Side-chain swaps in a minibinder for a haloarchaeal repressor homolog

The target was the homolog to phage PhiH1 repressor protein from Halobacterium salinarum, possibly a single domain of it. Its site combined helices, loops and strands, and the binder was a 71-residue helical miniprotein. All structures and effects on binding described here were computed, and are best read as plausible estimates rather than measurements.

Target sequence: MVREHSAWLRALDERLLEHLHEAGESNPMLMAEHPRFEEVGISSGQIRERCLQLADAGLAGMTGKGWFDVTTWGQQYLDVKVDSRHQPRRVL

Starting binder: SETAYALLKRFTRRFHRAGGMPREAMAESRRLLRMARAAKTDEERARVYAEAREFVDEWKEELEEAERRSQ

The two are predicted to dock like this:
């Protein structure tokens, strides 16, 4: 399931994990109204769906009914993805 | 200084931790969050914050009661 994400869904998932890392636990209603998601045009329902998928993958965790935070695995995922996006190409 | 978004998130989280936010309070919180998102000037943001503060003050006793019960 997670292996077949489109590039768009992958970027959205990373943005959600980054947000949870920086802002702490949250819920989809709060996230939908956060400036970080303003230009994405995404609903709280869509955010909820992605958060549930991230929780199923172990990258997020439910901290209560409808509330999510990033897990240690989600943090490791972010560290790898952020590092790979900012790594300059090395001349061999 | 604190934004209306930060105030509302902190307040909503306290209710969540205390067993959940009443539907009426959740609806008002959602309305204020949308107003906070739509605010574009410092004056607009200040007005939304004042309204969010008033909302928090209105519900504070119910939150504190819920917190005492949830201990």
């Amino acid at each position: 399931m997670v292996r077949e994400h489109s590039a768009w869904l992958r970027a959205l998932d990373e943005r959600l994990l980054e947000h949870l890392h920086e802002a702490g636990e949250s819920n989809p209603m709060l996230m939908a109204e956060h400036p970080r998601f303003e230009e994405v045009g995404i609903s709280s329902g869509q955010i909820r769906e992605r958060c549930l998928q991230l929780a199923d993958a172990g990258l997020a965790g439910m901290t209560g009914k409808g509330w999510f935070d990033v897990t240690t695995w989600g943090q490791q995922y972010l560290d790898v993805k952020v590092d790979s996006r900012h790594q300059p190409r090395r001349v061999l | 200084s604190e934004t209306a978004y930060a105030l509302l998130k902190r307040f909503t989280r306290r209710f969540h931790r205390a067993g959940g936010m009443p539907r009426e309070a959740m609806a008002e919180s959602r309305r204020l969050l949308r107003m906070a998102r739509a605010a574009k000037t410092d004056e607009e943001r200040a007005r939304v914050y004042a309204e969010a503060r008033e909302f928090v003050d209105e519900w504070k006793e119910e939150l504190e009661e819920a917190e005492r019960r949830s201990q």

At one end of the site, the target's Trp67 and Gly64 lay near its acidic Glu25. Its Met29 and Leu30 offered a nonpolar patch, beyond which lay its Glu33, His34 and Glu38. The binder faced this surface with its first two helices. Each step altered the best design so far and was compared with it, and swaps always name binder residues.

The first step combined Tyr5Trp and Arg37Glu. Tyr5 had packed against the target's Leu30 and His34 and hydrogen-bonded to the Leu30 backbone, while Arg37 had formed a salt bridge with the target's Glu33. Predicted affinity fell sharply, and no reliable binding arrangement emerged. A glutamate facing acidic residues was probably repelled, although the bulkier tryptophan may also have contributed.

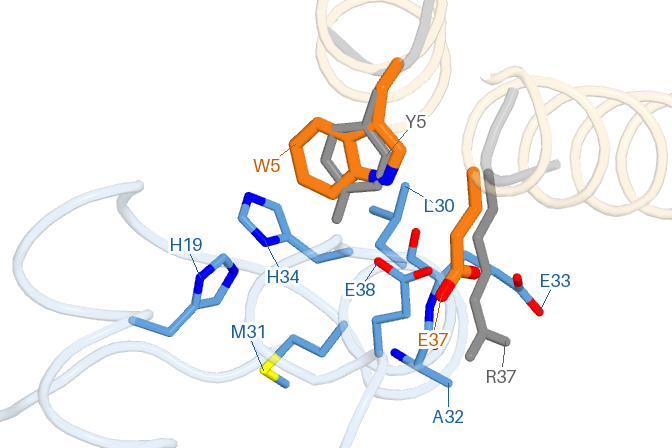
Tyr5Trp and Arg37Glu laid onto the earlier pose near the target's Leu30, Glu33 and His34, with old side chains gray, new ones orange and target residues blue. Each close-up shows one of several predicted models, with close polar atoms joined by dashes; the text counts only contacts that most of the models share.

Next came Arg30Phe, Arg37Lys and Glu58Arg. Arg30 had rested on the target's Met29, Arg37 had paired with its Glu33, and Glu58 had made no steady contact. With these swaps, the modelled complex appeared far less stable. The binder could not be placed with confidence, and the three effects could not be separated.

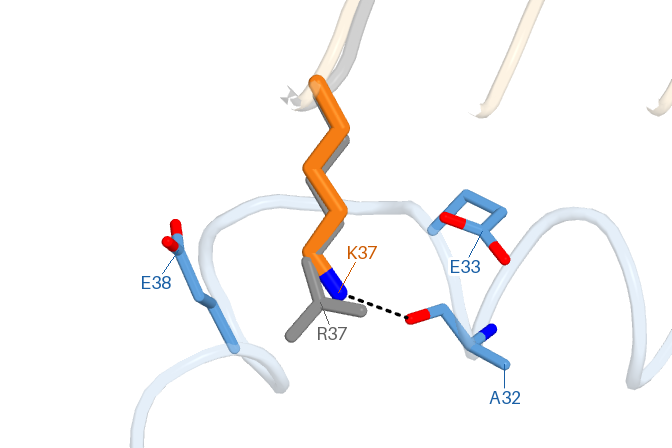
Arg37Lys beside the target's Ala32, Glu33 and Glu38.

The third step introduced Ala6Glu, Arg13Gln and Glu44Ala. Only Arg13 had steadily touched the target, packing on its Trp67 and forming a salt bridge with its Glu25. The complex was predicted to form more readily, and all three swaps were carried forward. Gln13 kept the packing and hydrogen-bonded to Glu25, while the binder's Lys40 gained a salt bridge with the target's Glu38. That new pairing may have helped, but no single swap could be credited.

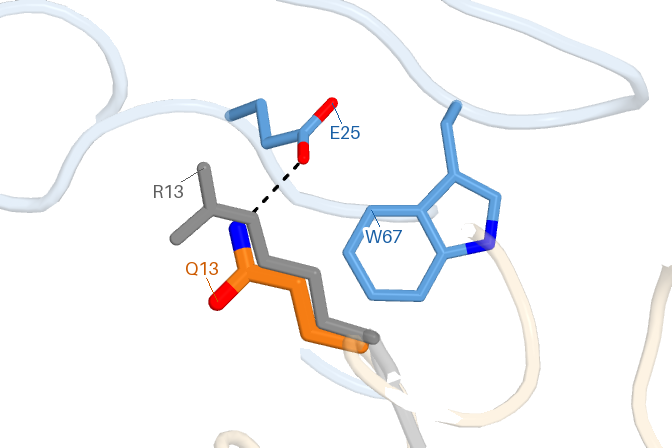
Arg13Gln beside the target's Glu25 and Trp67.

Arg30Gln, Leu33Ala and Lys40Phe followed. Arg30 had touched the target's Met29 and now its Ser44, Leu33 had covered its Met29, Leu30 and Glu33, and Lys40 had paired with its Glu38. Computed affinity dropped steeply, leaving no dependable model of the complex. Removing nonpolar cover and a charge pair together was plausibly too costly.

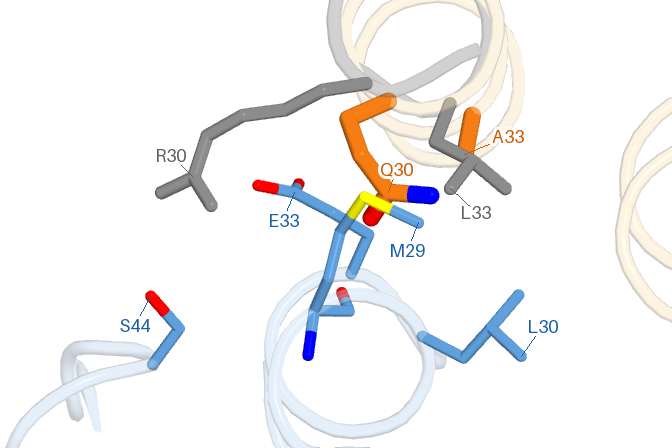
Arg30Gln and Leu33Ala near the target's Met29, Leu30, Glu33 and Ser44.

Arg37Lys was then tried alone. The arginine had formed a salt bridge with the target's Glu33, packed on its Glu38 and hydrogen-bonded to its Ala32 backbone. Carrying lysine, the complex appeared much less stable in the prediction. Lys37 kept only the Glu33 contacts, and hydrogen bonds from the binder's Lys9 and Gln13 to the target's Glu25 vanished. Positive charge alone seemed insufficient, perhaps because arginine's broad guanidinium group can engage several partners at once.

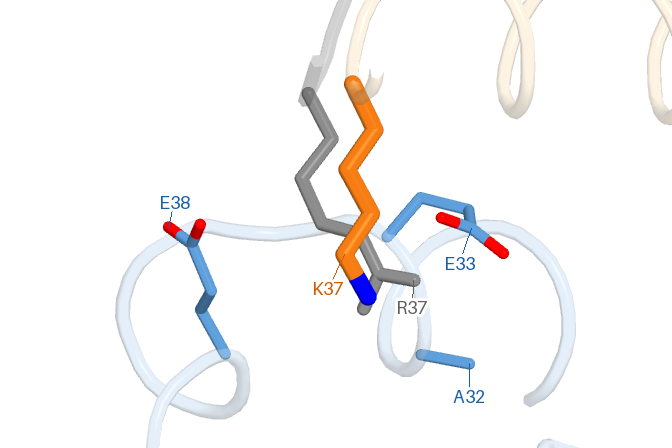
Arg37Lys with the target's Ala32, Glu33 and Glu38.

The sixth step isolated Arg30Phe, replacing a side chain that had packed on the target's Met29 and hydrogen-bonded to its Ser44. The complex was expected to form far less readily, and its geometry became uncertain. A rigid aromatic ring may have fitted poorly beside Met29.

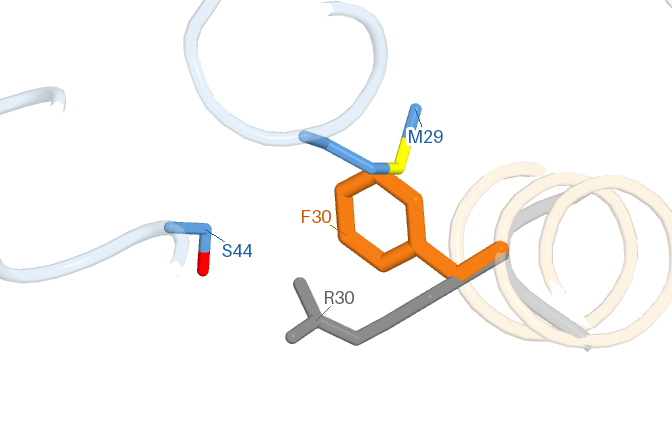
Arg30Phe near the target's Met29 and Ser44.

Arg23Asp changed a second-helix residue that had no steady contact with the target. Predicted affinity fell. Asp23 made no lasting contact either, but the binder's Gln13 and Arg37 stopped packing on the target's Glu25 and Glu38, respectively. Direct contacts did not explain the result, though added negative charge may have been unwelcome near an acidic site.

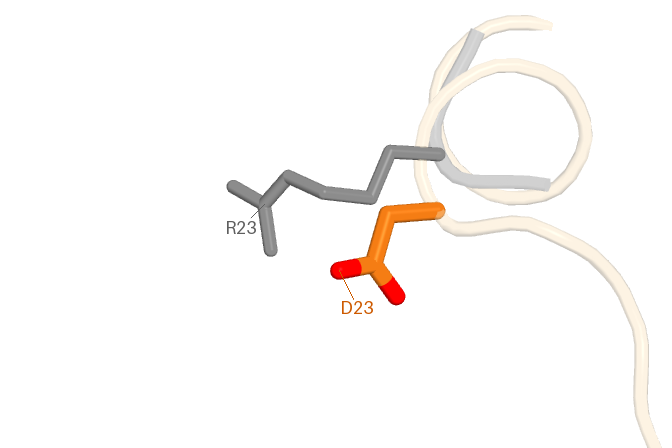
Arg23Asp, with no target residue close enough to be drawn.

Gln13Arg restored the original residue where glutamine had hydrogen-bonded to the target's Glu25 and packed on its Trp67. The modelled complex appeared about as stable as the best design so far, which was retained. Arg13 kept the packing and recovered its salt bridge. Either polar side chain apparently served here, suggesting that the third step's gain owed more to its other swaps.

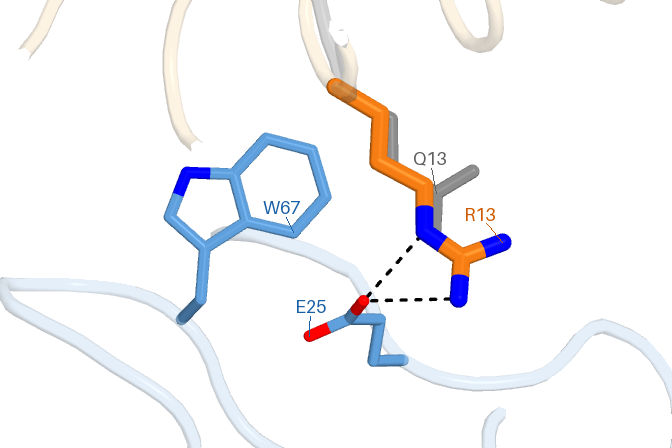
Gln13Arg beside the target's Glu25 and Trp67.

The ninth step paired Lys9Ala with Thr12Ala. Lys9 had hydrogen-bonded to the backbone of the target's Ala23 and Glu25 and packed on its Leu30, while Thr12 had lain against its Trp67. The complex was predicted to form more readily, and both swaps were kept. The alanines preserved the packing, Gln13 took over the backbone hydrogen bonds, and the binder's His16 replaced Gln13 as a hydrogen-bond partner of the Glu25 side chain. Smaller residues may have let the first helix settle more closely, though neither swap was tested alone.

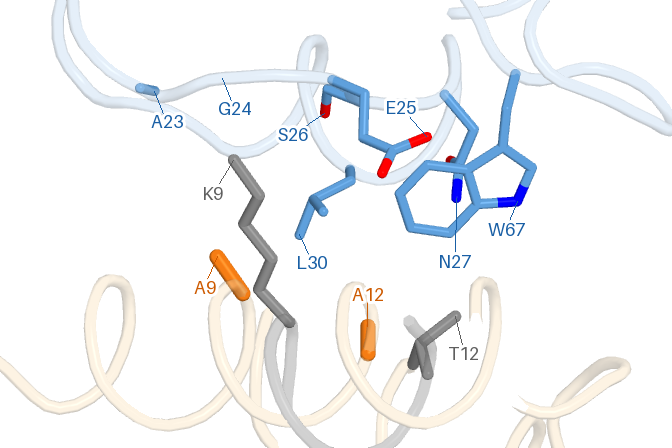
Lys9Ala and Thr12Ala near the target's Ala23, Glu25, Leu30 and Trp67.

Gln13Ile and His16Leu came next. Besides those hydrogen bonds, both old residues had packed on the target's Trp67, and His16 had reached its Gly64 and Thr63 backbone. Modelled affinity declined greatly, and no convincing complex was found. Hydrocarbon side chains cannot form hydrogen bonds, so the target's polar groups were probably left without partners.

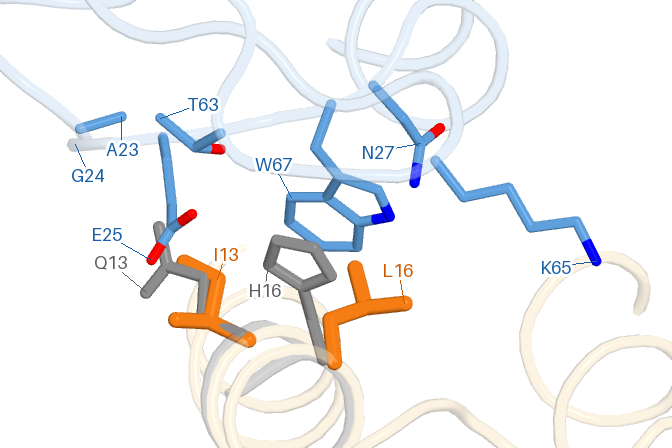
Gln13Ile and His16Leu near the target's Ala23, Glu25, Thr63 and Trp67.

The eleventh step combined Tyr5His, Gln13Arg and Arg30Leu. Tyr5 had lain against the target's Leu30, Glu33 and His34, Gln13 had bonded to its Ala23 and Glu25 backbone, and Arg30 had touched its Met29. The resulting complex appeared far less stable in the model. Arg13 kept the backbone bonds and the new leucine packed on the target's Met29 and Leu30, but His5 shifted to the target's Pro35 and Glu33 backbone. Losing the tyrosine's contacts was a plausible, unproven cause.

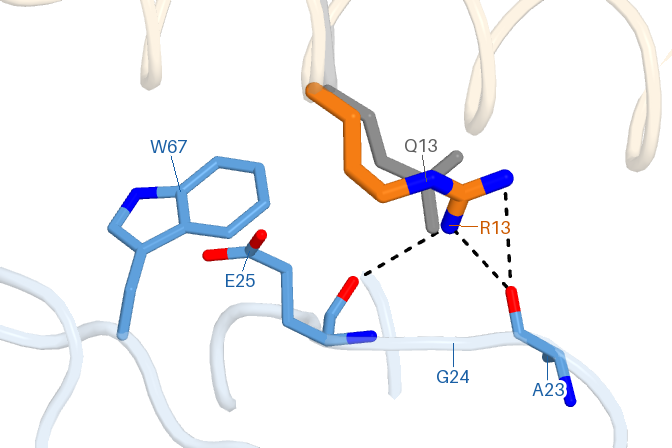
Gln13Arg beside the target's Ala23, Glu25 and Trp67.

His16Phe, Arg17Val and Arg37Gly were then made together. His16 had hydrogen-bonded to the target's Glu25 and Thr63, and the arginines had formed salt bridges with its Glu25 and Glu33, respectively. The complex was expected to form much less readily and had no well-defined arrangement. Both glutamates had presumably lost needed partners, and glycine may also have loosened the helix.

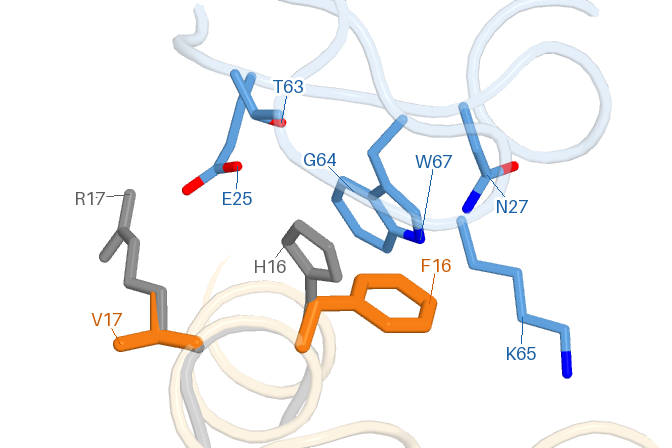
His16Phe and Arg17Val near the target's Glu25, Thr63 and Trp67.

Gln13Phe, Arg17Phe and Arg30Ala replaced residues that had engaged, in turn, the target's Ala23 and Glu25 backbone, its Glu25 side chain and its Met29. Predicted affinity fell steeply, with no trustworthy placement of the binder. Aromatic rings probably suited the polar surroundings of Glu25 poorly, while alanine offered Met29 little cover.

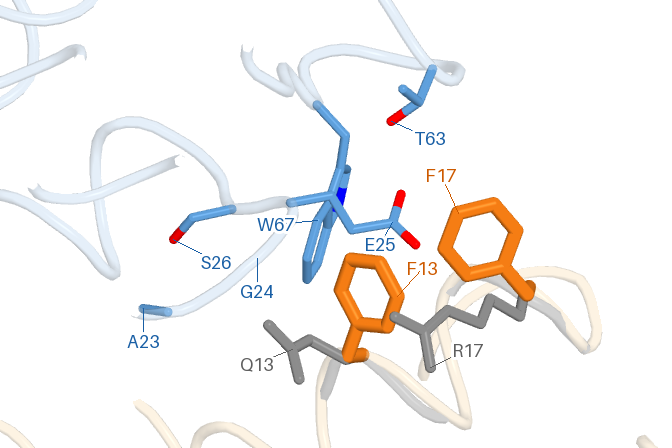
Gln13Phe and Arg17Phe near the target's Ala23, Glu25 and Trp67.

The fourteenth step joined Ala12Ile to Gln13Arg. Both old residues had touched the target's Trp67, and Gln13 had bonded to its Ala23 and Glu25 backbone. The computed complex appeared less stable. Both new residues still met Trp67, but Arg13 lacked the Ala23 hydrogen bond, and His16 left the target's Gly64. The branched isoleucine may have held the helix away, although arginine could have shared the blame.

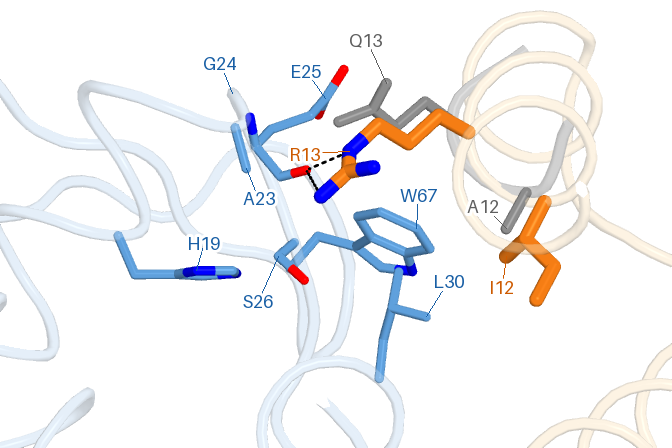
Ala12Ile and Gln13Arg near the target's Ala23, Glu25 and Trp67.

Tyr5Pro and Gln13Glu followed, at positions that had hydrogen-bonded to the target's backbone, the former at Leu30 and the latter at Ala23 and Glu25. The complex was predicted to form far less readily, and its structure was left unresolved. Proline may have distorted the helix, while glutamate would lack glutamine's hydrogen-bond donor and bring negative charge toward Glu25.

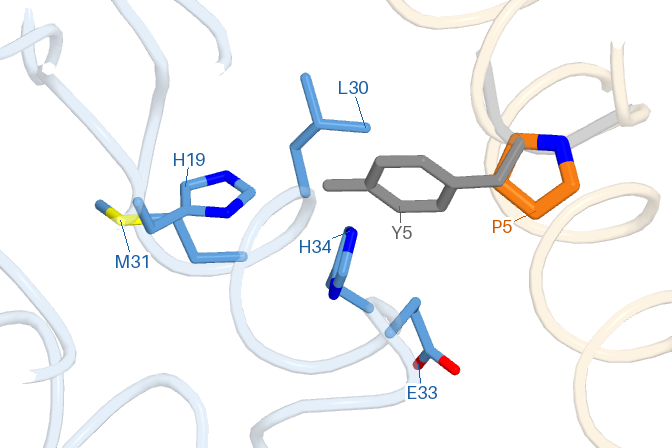
Tyr5Pro near the target's His19, Leu30 and His34.

The sixteenth step made Tyr5Arg, Arg17Lys and Arg34Tyr. Tyr5 had packed around the target's Leu30 and His34, Arg17 had paired with its Glu25, and Arg34 had only grazed its Glu33. Expected affinity dropped sharply, and the binder found no secure position. Loss of the aromatic packing at position 5 was one possible reason among three.

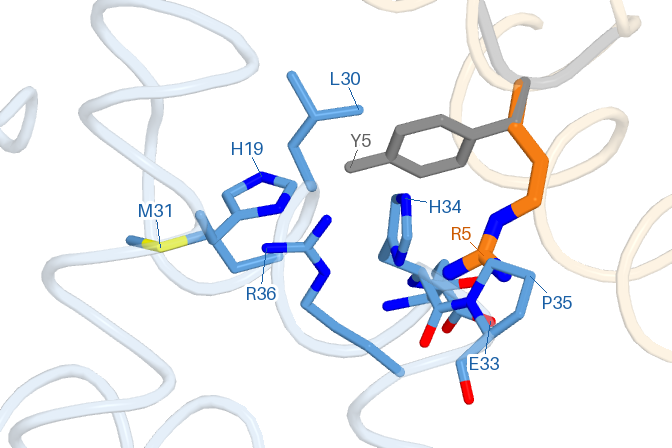
Tyr5Arg near the target's Leu30, Glu33 and His34.

Arg17Gln, Arg34Thr and Arg37Tyr replaced the arginine paired with the target's Glu25, the one brushing its Glu33 and the one paired with Glu33. With these swaps the complex appeared much less stable, and no credible arrangement was computed. Stripping so much positive charge probably weakened attraction to the acidic surface.

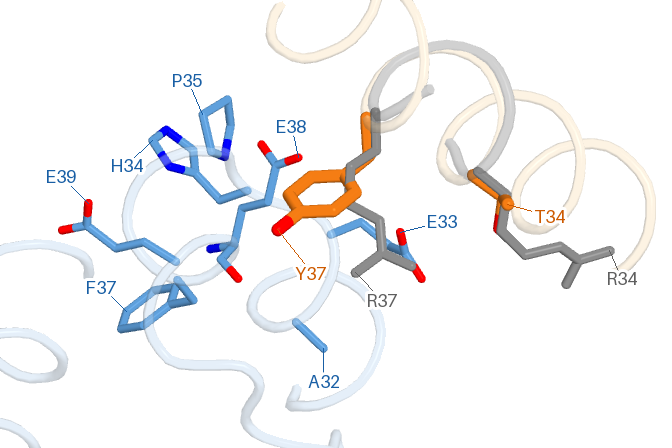
Arg34Thr and Arg37Tyr near the target's Glu33, His34 and Glu38.

Arg37Gln was tried alone, on the residue that had formed a salt bridge with the target's Glu33. The complex was predicted to form far less readily. Gln37 packed on the target's Glu33 and Glu38 without a salt bridge, and the binder's Lys40 lost its pairing with Glu38. Together with the lysine result, this suggested that the position needed both arginine's charge and its shape.

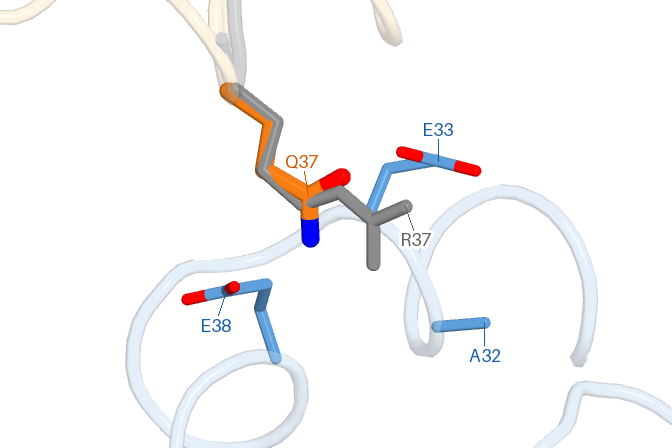
Arg37Gln beside the target's Ala32, Glu33 and Glu38.

Arg30Leu was then made by itself, where arginine had packed on the target's Met29. Predicted affinity rose, and the swap was kept. The leucine covered the target's Met29 and Leu30, and the binder's Met26 also met that Leu30, although Leu33 left it. Tyr5 reached the target's His19, and Arg37 regained its bond to the target's Ala32 backbone. A moderately sized aliphatic residue apparently suited this nonpolar patch better than arginine or phenylalanine, implying that the eleventh step's loss involved its other swaps.

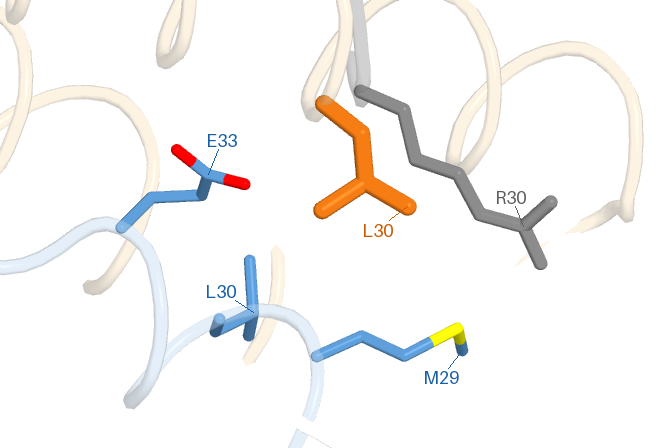
Arg30Leu beside the target's Met29, Leu30 and Glu33.

This design was the best overall. It carried Ala6Glu, Lys9Ala, Thr12Ala, Arg13Gln, Arg30Leu and Glu44Ala, and was predicted to bind far better than the starting design, with a confidently modelled interface.

Final binder: SETAYELLARFAQRFHRAGGMPREAMAESLRLLRMARAAKTDEARARVYAEAREFVDEWKEELEEAERRSQ

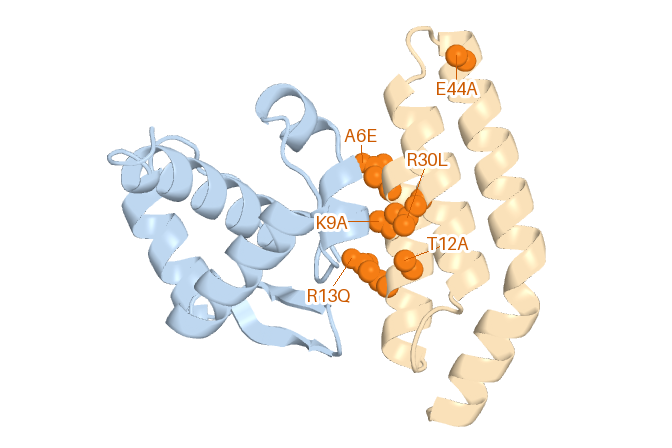
The final complex, with the target pale blue, the binder pale orange and side chains that differ from the start as orange spheres.

Overall, the predictions favored a binder that covered the target's Met29 and Leu30 with nonpolar side chains, notably leucine at position 30, supported by Met26 and Tyr5. Near the target's Trp67 and Glu25, they favored small residues at binder positions 9 and 12, a hydrogen-bond donor such as glutamine at 13, and His16. Positive residues matched the target's glutamates, with Arg17 facing Glu25, Arg34 and Arg37 facing Glu33, and Lys40 facing Glu38. Single swaps supported Arg37 and the binder's Leu30 most directly, while the other preferences rested mainly on grouped swaps or modelled contacts. The predictions disfavored replacing Arg37, even with lysine, or placing phenylalanine at 30 or aspartate at 23. Less certainly, they argued against replacing Tyr5, adding bulk at 12, or turning nonpolar or acidic side chains toward the target's glutamates.